Engineer: The target is an NfeD-like C-terminal domain-containing protein from Cyanophyceae.

Target sequence: MSYSNCQGKAVVEREIRPEQKGRVRFRGSWWPARCDEEIIICSGEIVEVVGRCNITLVVQPLGKQQAQEP

Starting antibody Fv: VH: QVQLVQSGGEVKKPGASVKVSCKASGYLSTDSAISWVRQAPGQGLEWMGWILVKDGSTKYAQKVQGRVSMTIDTHTSTANMELRSLRSDDTAVYYCAKSFYDPRKGGTFLGLSVWGQGTTVTVSS VL: DVVMTQSPLSLPVTLGQPASISCRSSQSLVDSNGNILLSWFQQRPGQSPRRLIYKVSNRSSGVPDRFSGSGSGTDFTLKISRVEAEDVGVYYCMQVLQPPWTFGGGTKVEIK

Computed backbone of the complex, before any changes:
Amino acid sequence: MSYSNCQGKAVVEREIRPEQKGRVRFRGSWWPARCDEEIIICSGEIVEVVGRCNITLVVQPLGKQQAQEP
Amino acid sequence: QVQLVQSGGEVKKPGASVKVSCKASGYLSTDSAISWVRQAPGQGLEWMGWILVKDGSTKYAQKVQGRVSMTIDTHTSTANMELRSLRSDDTAVYYCAKSFYDPRKGGTFLGLSVWGQGTTVTVSS
Amino acid sequence: DVVMTQSPLSLPVTLGQPASISCRSSQSLVDSNGNILLSWFQQRPGQSPRRLIYKVSNRSSGVPDRFSGSGSGTDFTLKISRVEAEDVGVYYCMQVLQPPWTFGGGTKVEIK
Repeated sequence: MSYSNCQGKAVVEREIRPEQKGRVRFRGSWWPARCDEEIIICSGEIVEVVGRCNITLVVQPLGKQQAQEP
Repeated sequence: QVQLVQSGGEVKKPGASVKVSCKASGYLSTDSAISWVRQAPGQGLEWMGWILVKDGSTKYAQKVQGRVSMTIDTHTSTANMELRSLRSDDTAVYYCAKSFYDPRKGGTFLGLSVWGQGTTVTVSS
Repeated sequence: DVVMTQSPLSLPVTLGQPASISCRSSQSLVDSNGNILLSWFQQRPGQSPRRLIYKVSNRSSGVPDRFSGSGSGTDFTLKISRVEAEDVGVYYCMQVLQPPWTFGGGTKVEIK
């Protein structure tokens, strides 16, 4: 663990795909980002930052029950 | 990560039908397919078909074509598989499993990344 | 149908030693984009299958790095660099290039 401030919400700038890092805006800066779930997260979506590996943020869909629309 | 929880085991007579449900907890994106795979006692794995979350389209293995129906209810995030005209050789554990489906690359699949706990169906006279 | 052939059928191993499982497909598993659509699964006794590897060599999230996959076109290998007690189970390869999706017959890994 190299730092304490890797949690919070971010906005996807370049979409995140399986095996393809995207980019998010997090706390005023751009970060490479990946999601370990096999899904596509589109540009403009809000995600939860749940960790970091080197310079890459690990994100997941925000509010899993809320993110699933009927 | 999504979890798949299946309905309980069933005992059926030959000629009957069985319906196995598979409920997704968490996020089930439209870029997913739900497959059904069965495993007879002491045997390997046999793919039965998939259903696409996006539009409900299906593909069935030839071996079960005509006897199987797969559906998905997006309001409850529940996939169902019905197998009709049961025979004793349909005795198996039935699994649902999720696959990523990339619609932009001609529907490329990455395999079955998440599996349900399995549902034992026993067909005996 | 694409036939998937695994060898060996049974693989007794000593704890801490490597294990290697072979899988061969009856036709190329390369799609029009150059992806090789071969996955590996582990089924521990009494449990559901768990995906270990997809697209030949990509480990699924949470899979230990002692598992690795390799291969090309029709010949594939799953390796466990140092077998642990929890690695006991049946291992399956599977192609997802074309329906019906087909599995290999399985390789039972057990500790001798």

Analyst: All structures and binding outcomes here are computed predictions, with no experiment behind them.

Engineer: Numbering sequentially along each chain, with H: and L: marking the antibody's chains, the first mutant is H:D31H with H:S113N. H:Asp31 rests against target Ile40 and hydrogen-bonds to its backbone, while H:Ser113 grazes target Glu38. What happens?

Analyst: The predicted effect is positive, so this becomes the working design. In a shifted pose, H:His31 still meets Ile40 without the hydrogen bond, H:Asn113 hydrogen-bonds to Glu38, and H:Tyr27 leaves target Lys64. The longer amide may reach Glu38 better, though neither edit is tested alone.

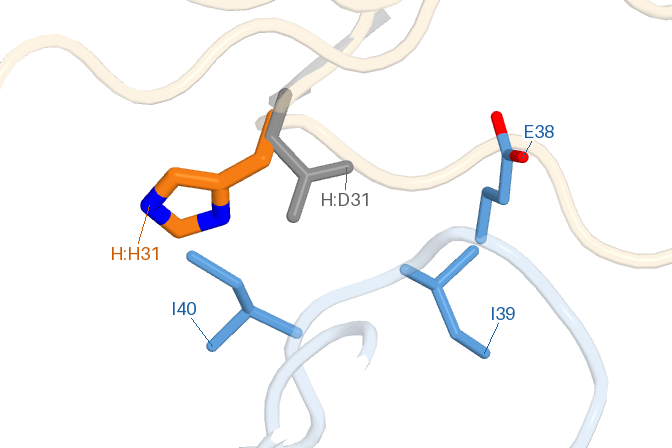
H:D31H beside target Glu38, Ile39 and Ile40, with the old side chain gray, the new one orange and target residues blue. Here and below, any dashes link polar atoms that lie close in one sampled model; the text counts only contacts that most of the models share.

Engineer: What about H:H31N, H:D102N, H:R104Y and H:N113G together? Besides those Ile40 and Glu38 contacts, the old residues form salt bridges from H:Asp102 to target Arg17 and from H:Arg104 to target Glu15.

Analyst: Predicted affinity decreases sharply, and the antibody cannot be placed reliably. Removing the bridging charges along with the bond to Glu38 may cost too much at once.

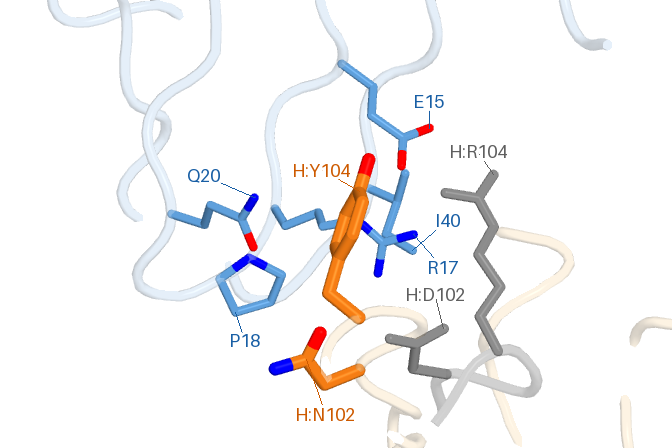
H:R104Y and H:D102N, overlaid on the earlier pose, near target Glu15, Arg17 and Ile40.

Engineer: And H:G26Q? That CDR-H1 glycine has no consistent contact with the target.

Analyst: It is expected to hurt. H:Gln26 reaches target Lys64, but the pose moves: H:Gln1 loses its backbone hydrogen bond to target Glu37, and H:Tyr27 leaves target Ile39 and Pro61. The losses seem to outweigh the gain.

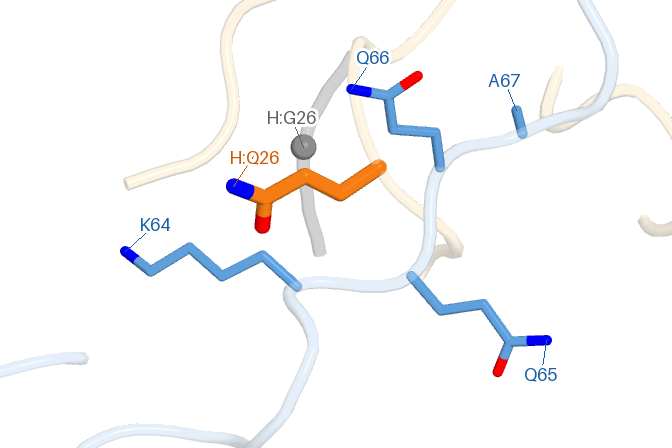
H:G26Q with target Lys64, Gln65 and Gln66.

Engineer: In CDR-H3, H:Phe100 sits against target Pro18, Glu38, Ile39 and Ile40. What does H:F100L do?

Analyst: Predicted affinity is essentially unchanged, so phenylalanine stays. Leucine covers the same residues, suggesting this largely nonpolar patch needs no ring. H:Tyr27 gains a hydrogen bond to target Glu45, while H:Asn113 loses its bond to Glu38, H:Ser29 its packing with Ile39, and L:Tyr54 its packing with target Glu19.

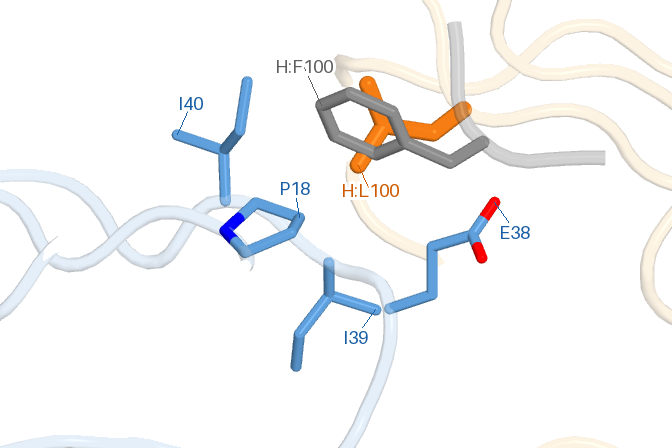
H:F100L against target Pro18, Glu38, Ile39 and Ile40.

Engineer: How about H:F100Y on that same patch?

Analyst: This mutant is less likely to bind, by the model. Tyrosine touches the same residues, so the contacts don't explain it. Partly burying a hydroxyl could be the cost.

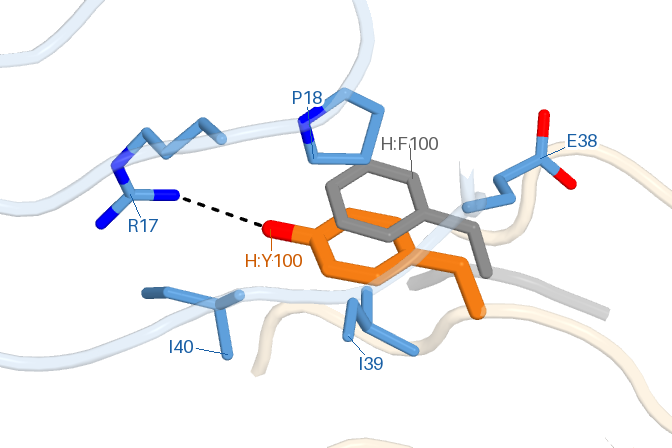
H:F100Y among target Arg17, Pro18, Glu38, Ile39 and Ile40.

Engineer: Suppose H:G26Q comes with H:R104Y. The glycine has no steady partner, and H:Arg104 pairs with target Glu15 but lies near the like charge of target Arg17.

Analyst: The predicted effect is negative. The pose shifts, H:Gln26 only brushes target Glu37, and H:Tyr104 hardly reaches Arg17. H:Tyr27 again leaves target Ile39 and Pro61. A salt bridge appears to be traded for very little.

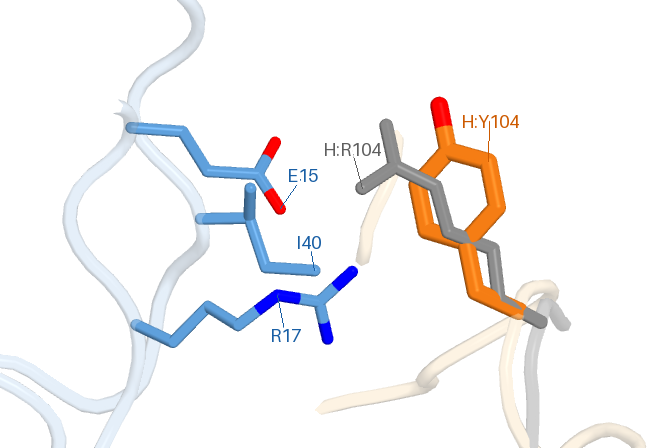
H:R104Y near target Glu15, Arg17 and Ile40.

Engineer: Now take H:G26Q and H:R104Y with H:S29G and H:L110R. H:Ser29 lies against target Ile39, and H:Leu110 against target Pro18.

Analyst: Predicted affinity increases, and all four edits enter the working design. H:Arg110 forms salt bridges with target Glu19 and Glu38. In the shifted pose, H:Tyr104 hydrogen-bonds to target Glu15 and Arg17 and lies against Arg17 and Ile40. H:Gln26 meets target Pro61, H:Pro103 meets Ile40, and H:Ser25 bonds backbone to backbone with target Lys64.

In exchange, H:Gly29 only skims Ile39, H:Tyr27 leaves Ile39 and Pro61, and H:Asp102 loses its bridge to Arg17. Placing a positive charge between two glutamates plausibly helps, but its effect isn't separated from that of H:S29G.

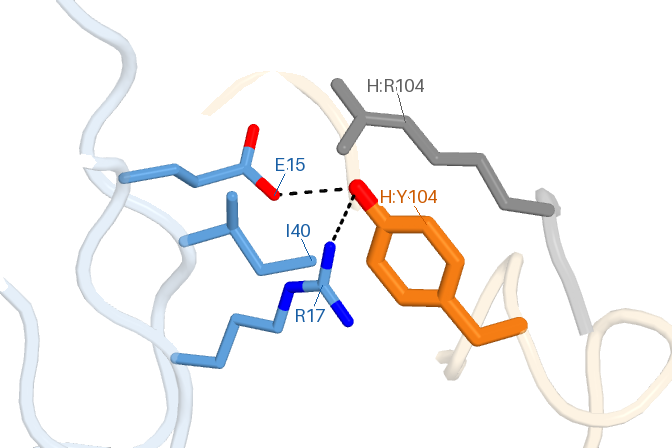
H:R104Y with target Glu15, Arg17 and Ile40.

Engineer: What if H:Q26G and H:R110T replace the residues meeting target Pro61 and those two glutamates?

Analyst: That is expected to reduce affinity. H:Thr110 hydrogen-bonds to target Glu38, probably a poor substitute for the salt bridges, and H:Gly26 grazes target Gly63 and Lys64. The pose shifts, bringing H:Tyr27 to target Ile39, Glu45 and Pro61, but costing the H:Ser25 backbone bond, the H:Pro103 packing and the bond from H:Tyr104 to target Arg17.

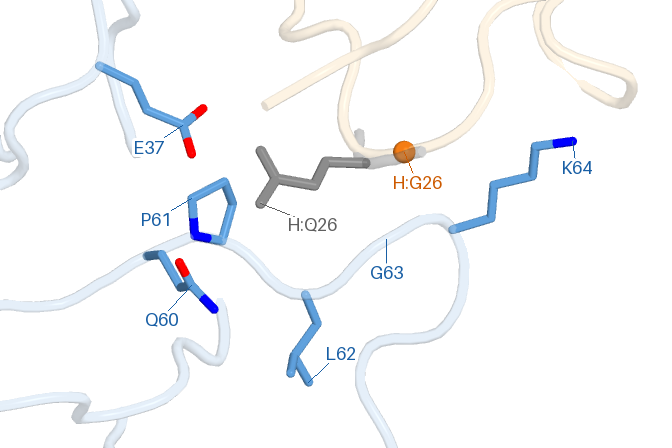
H:Q26G near target Pro61, Gly63 and Lys64.

Engineer: And H:R110E alone, where arginine bridges target Glu19 and Glu38?

Analyst: Binding becomes far less likely, by the model, and no dependable pose emerges. A carboxylate would presumably repel both glutamates.

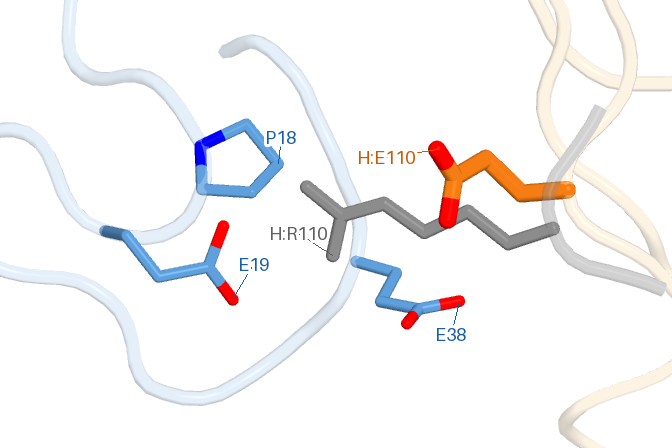
H:R110E, overlaid on the earlier pose, with target Pro18, Glu19 and Glu38.

Engineer: How does H:R110F fare at that same pair of glutamates?

Analyst: The predicted effect is strongly negative, again without a trustworthy pose. Earlier designs dock with leucine here, so charge isn't indispensable, but a bulky ring that cannot pair with the acids probably suits this spot poorly.

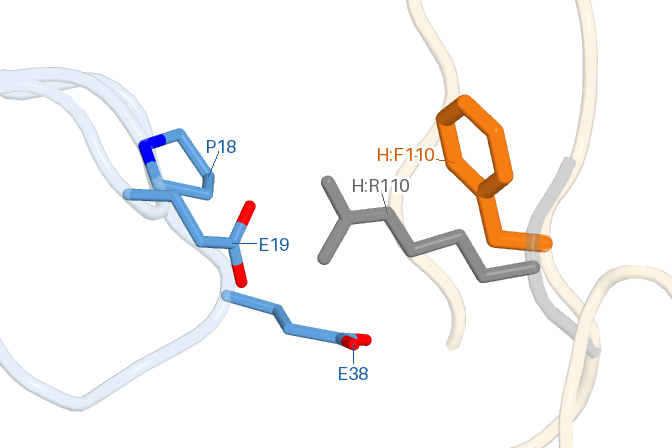
H:R110F, overlaid on the earlier pose, with target Pro18, Glu19 and Glu38.

Engineer: What does H:F100L do in the current working design? H:Phe100 still contacts target Pro18, Glu38, Ile39 and Ile40.

Analyst: Here it is expected to help, and it is kept. Leucine holds the same patch, while H:Tyr27 settles against target Glu45 with a hydrogen bond. H:Pro103 leaves Ile40, and H:Tyr104 loses its bond to target Arg17. The same edit is neutral earlier, so its value seems to depend on the surrounding loops.

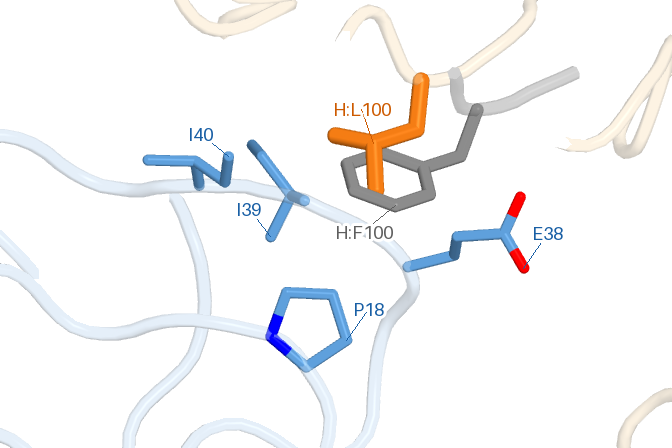
H:F100L beside target Pro18, Glu38, Ile39 and Ile40.

Engineer: Consider H:L28K with H:K98Y. H:Leu28 grazes target Ile39, and H:Lys98 hydrogen-bonds to the backbone of target Glu38.

Analyst: Predicted affinity decreases greatly, leaving the placement uncertain. Tyrosine may be unable to reproduce lysine's backbone bond, though either edit could be responsible.

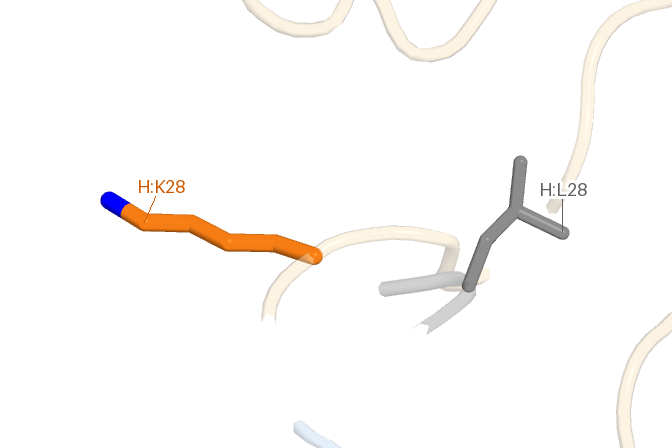
H:L28K, overlaid on the earlier pose, with no target residue near enough to draw.

Engineer: What about H:L28H with H:D102L? The old residues only brush target Ile39 and Ile40, respectively.

Analyst: The pair is expected to hurt badly, and yields no reliable pose. Such faint contacts don't explain that; perhaps one of these residues supports its loop's shape.

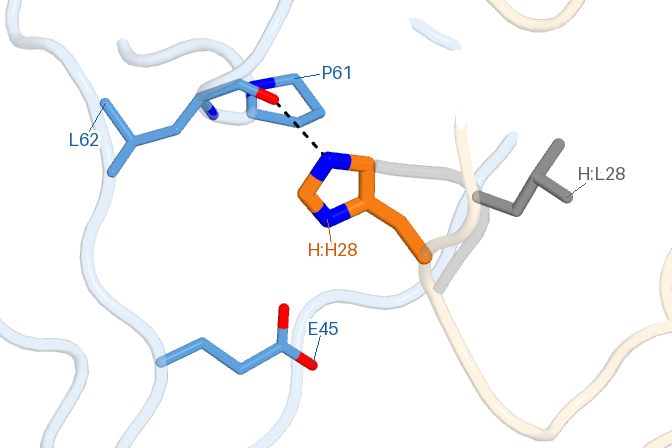
H:L28H with target Glu45, Pro61 and Leu62.

Engineer: And H:D102E, at that same aspartate skimming target Ile40?

Analyst: It is expected to enhance affinity and joins the working design. Glutamate keeps the charge and adds reach, yet still only skims Ile40, so the contacts offer no explanation.

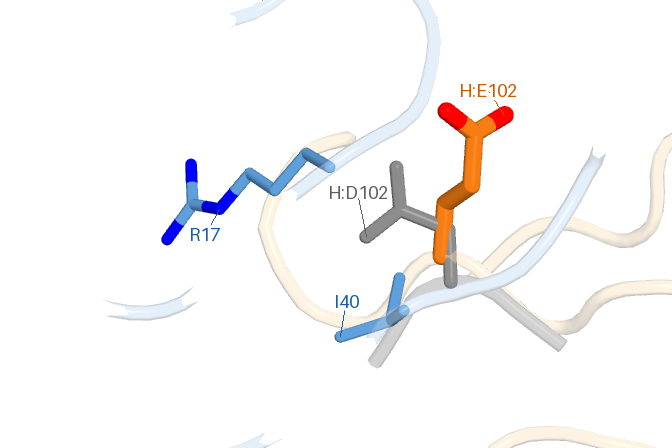
H:D102E near target Arg17 and Ile40.

Engineer: Take H:Y27W, H:L28P, H:E102I and H:N113S. H:Tyr27 bonds to target Glu45 and, through the backbones, to target Leu62. H:Leu28 and H:Glu102 graze target Ile39 and Ile40, and H:Asn113 rests on target Glu38.

Analyst: This mutant is much less likely to bind, by the model, with no credible pose. Losing the tyrosine hydroxyl or constraining CDR-H1 with proline could contribute, but the four edits can't be disentangled.

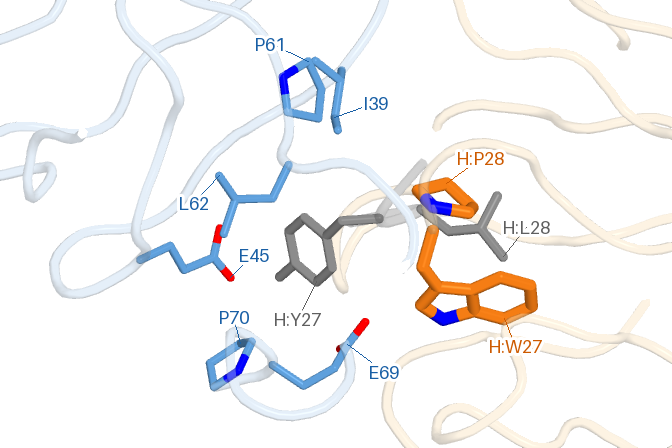
H:Y27W and H:L28P, overlaid on the earlier pose, near target Ile39, Glu45, Pro61 and Leu62.

Engineer: What follows from H:G29I with H:Y104D? H:Gly29 lightly touches target Ile39 and Ile40, while H:Tyr104 lies against target Arg17 and Ile40.

Analyst: A large decrease in predicted affinity. H:Asp104 forms a salt bridge with Arg17, H:Ile29 meets target Pro61, and H:Tyr27 gains packing with target Leu62. However, H:Tyr27 leaves target Glu45, and H:Val2 loses its backbone bond to target Glu37. The new bridge apparently cannot repay those losses and the missing ring.

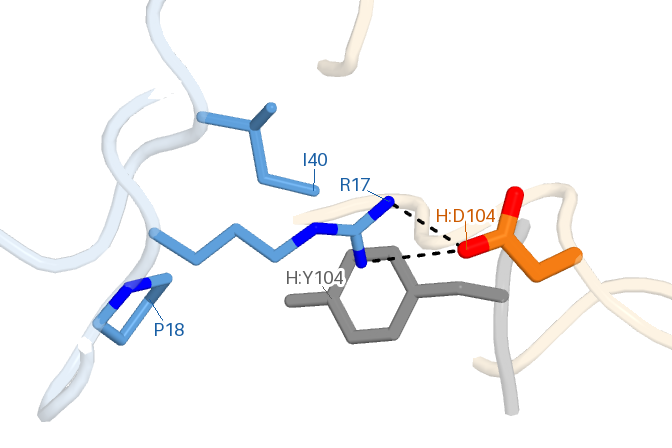
H:Y104D beside target Arg17, Pro18 and Ile40.

Engineer: Which design comes out best overall?

Analyst: The working design with H:G26Q, H:S29G, H:D31H, H:F100L, H:D102E, H:R104Y, H:L110R and H:S113N. Its modelled interface is confident, and its predicted binding is far better than the starting design's.

Final sequence: VH: QVQLVQSGGEVKKPGASVKVSCKASQYLGTHSAISWVRQAPGQGLEWMGWILVKDGSTKYAQKVQGRVSMTIDTHTSTANMELRSLRSDDTAVYYCAKSLYEPYKGGTFRGLNVWGQGTTVTVSS VL: DVVMTQSPLSLPVTLGQPASISCRSSQSLVDSNGNILLSWFQQRPGQSPRRLIYKVSNRSSGVPDRFSGSGSGTDFTLKISRVEAEDVGVYYCMQVLQPPWTFGGGTKVEIK

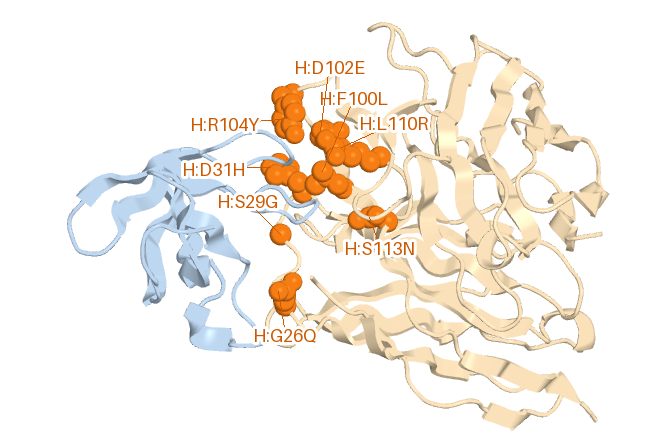
The whole final complex, with the target pale blue, the binder pale orange and side chains that differ from the start as orange spheres.

Engineer: So what does this target want from a binder?

Analyst: The predictions favor positive charge and hydrogen-bond donors around target Glu19 and Glu38. The clearest case is H:Arg110, which bridges both, while L:Arg51 pairs with Glu38, H:Lys98 bonds to its backbone and H:Asn113 rests against it. On the neighboring patch of target Pro18, Ile39 and Ile40, they favor nonpolar H:Leu100, with the rings of H:His31 and H:Tyr104 also covering Ile40. Glutamate is preferred at H:102, for unclear reasons.

In CDR-H1, the favored arrangement has H:Tyr27 bonding to target Glu45 and Leu62, and H:Gln26 joining the heavy chain's first two residues in bonding to target Glu37. H:Gln26 and H:Tyr104 are favored only alongside H:Gly29 and H:Arg110.

The predictions argue against glutamate or phenylalanine at H:110 and tyrosine at H:100. They also suggest caution in replacing H:Leu28 or H:Lys98, or pairing a bulky H:29 with an acidic H:104, though that evidence comes only from combined edits.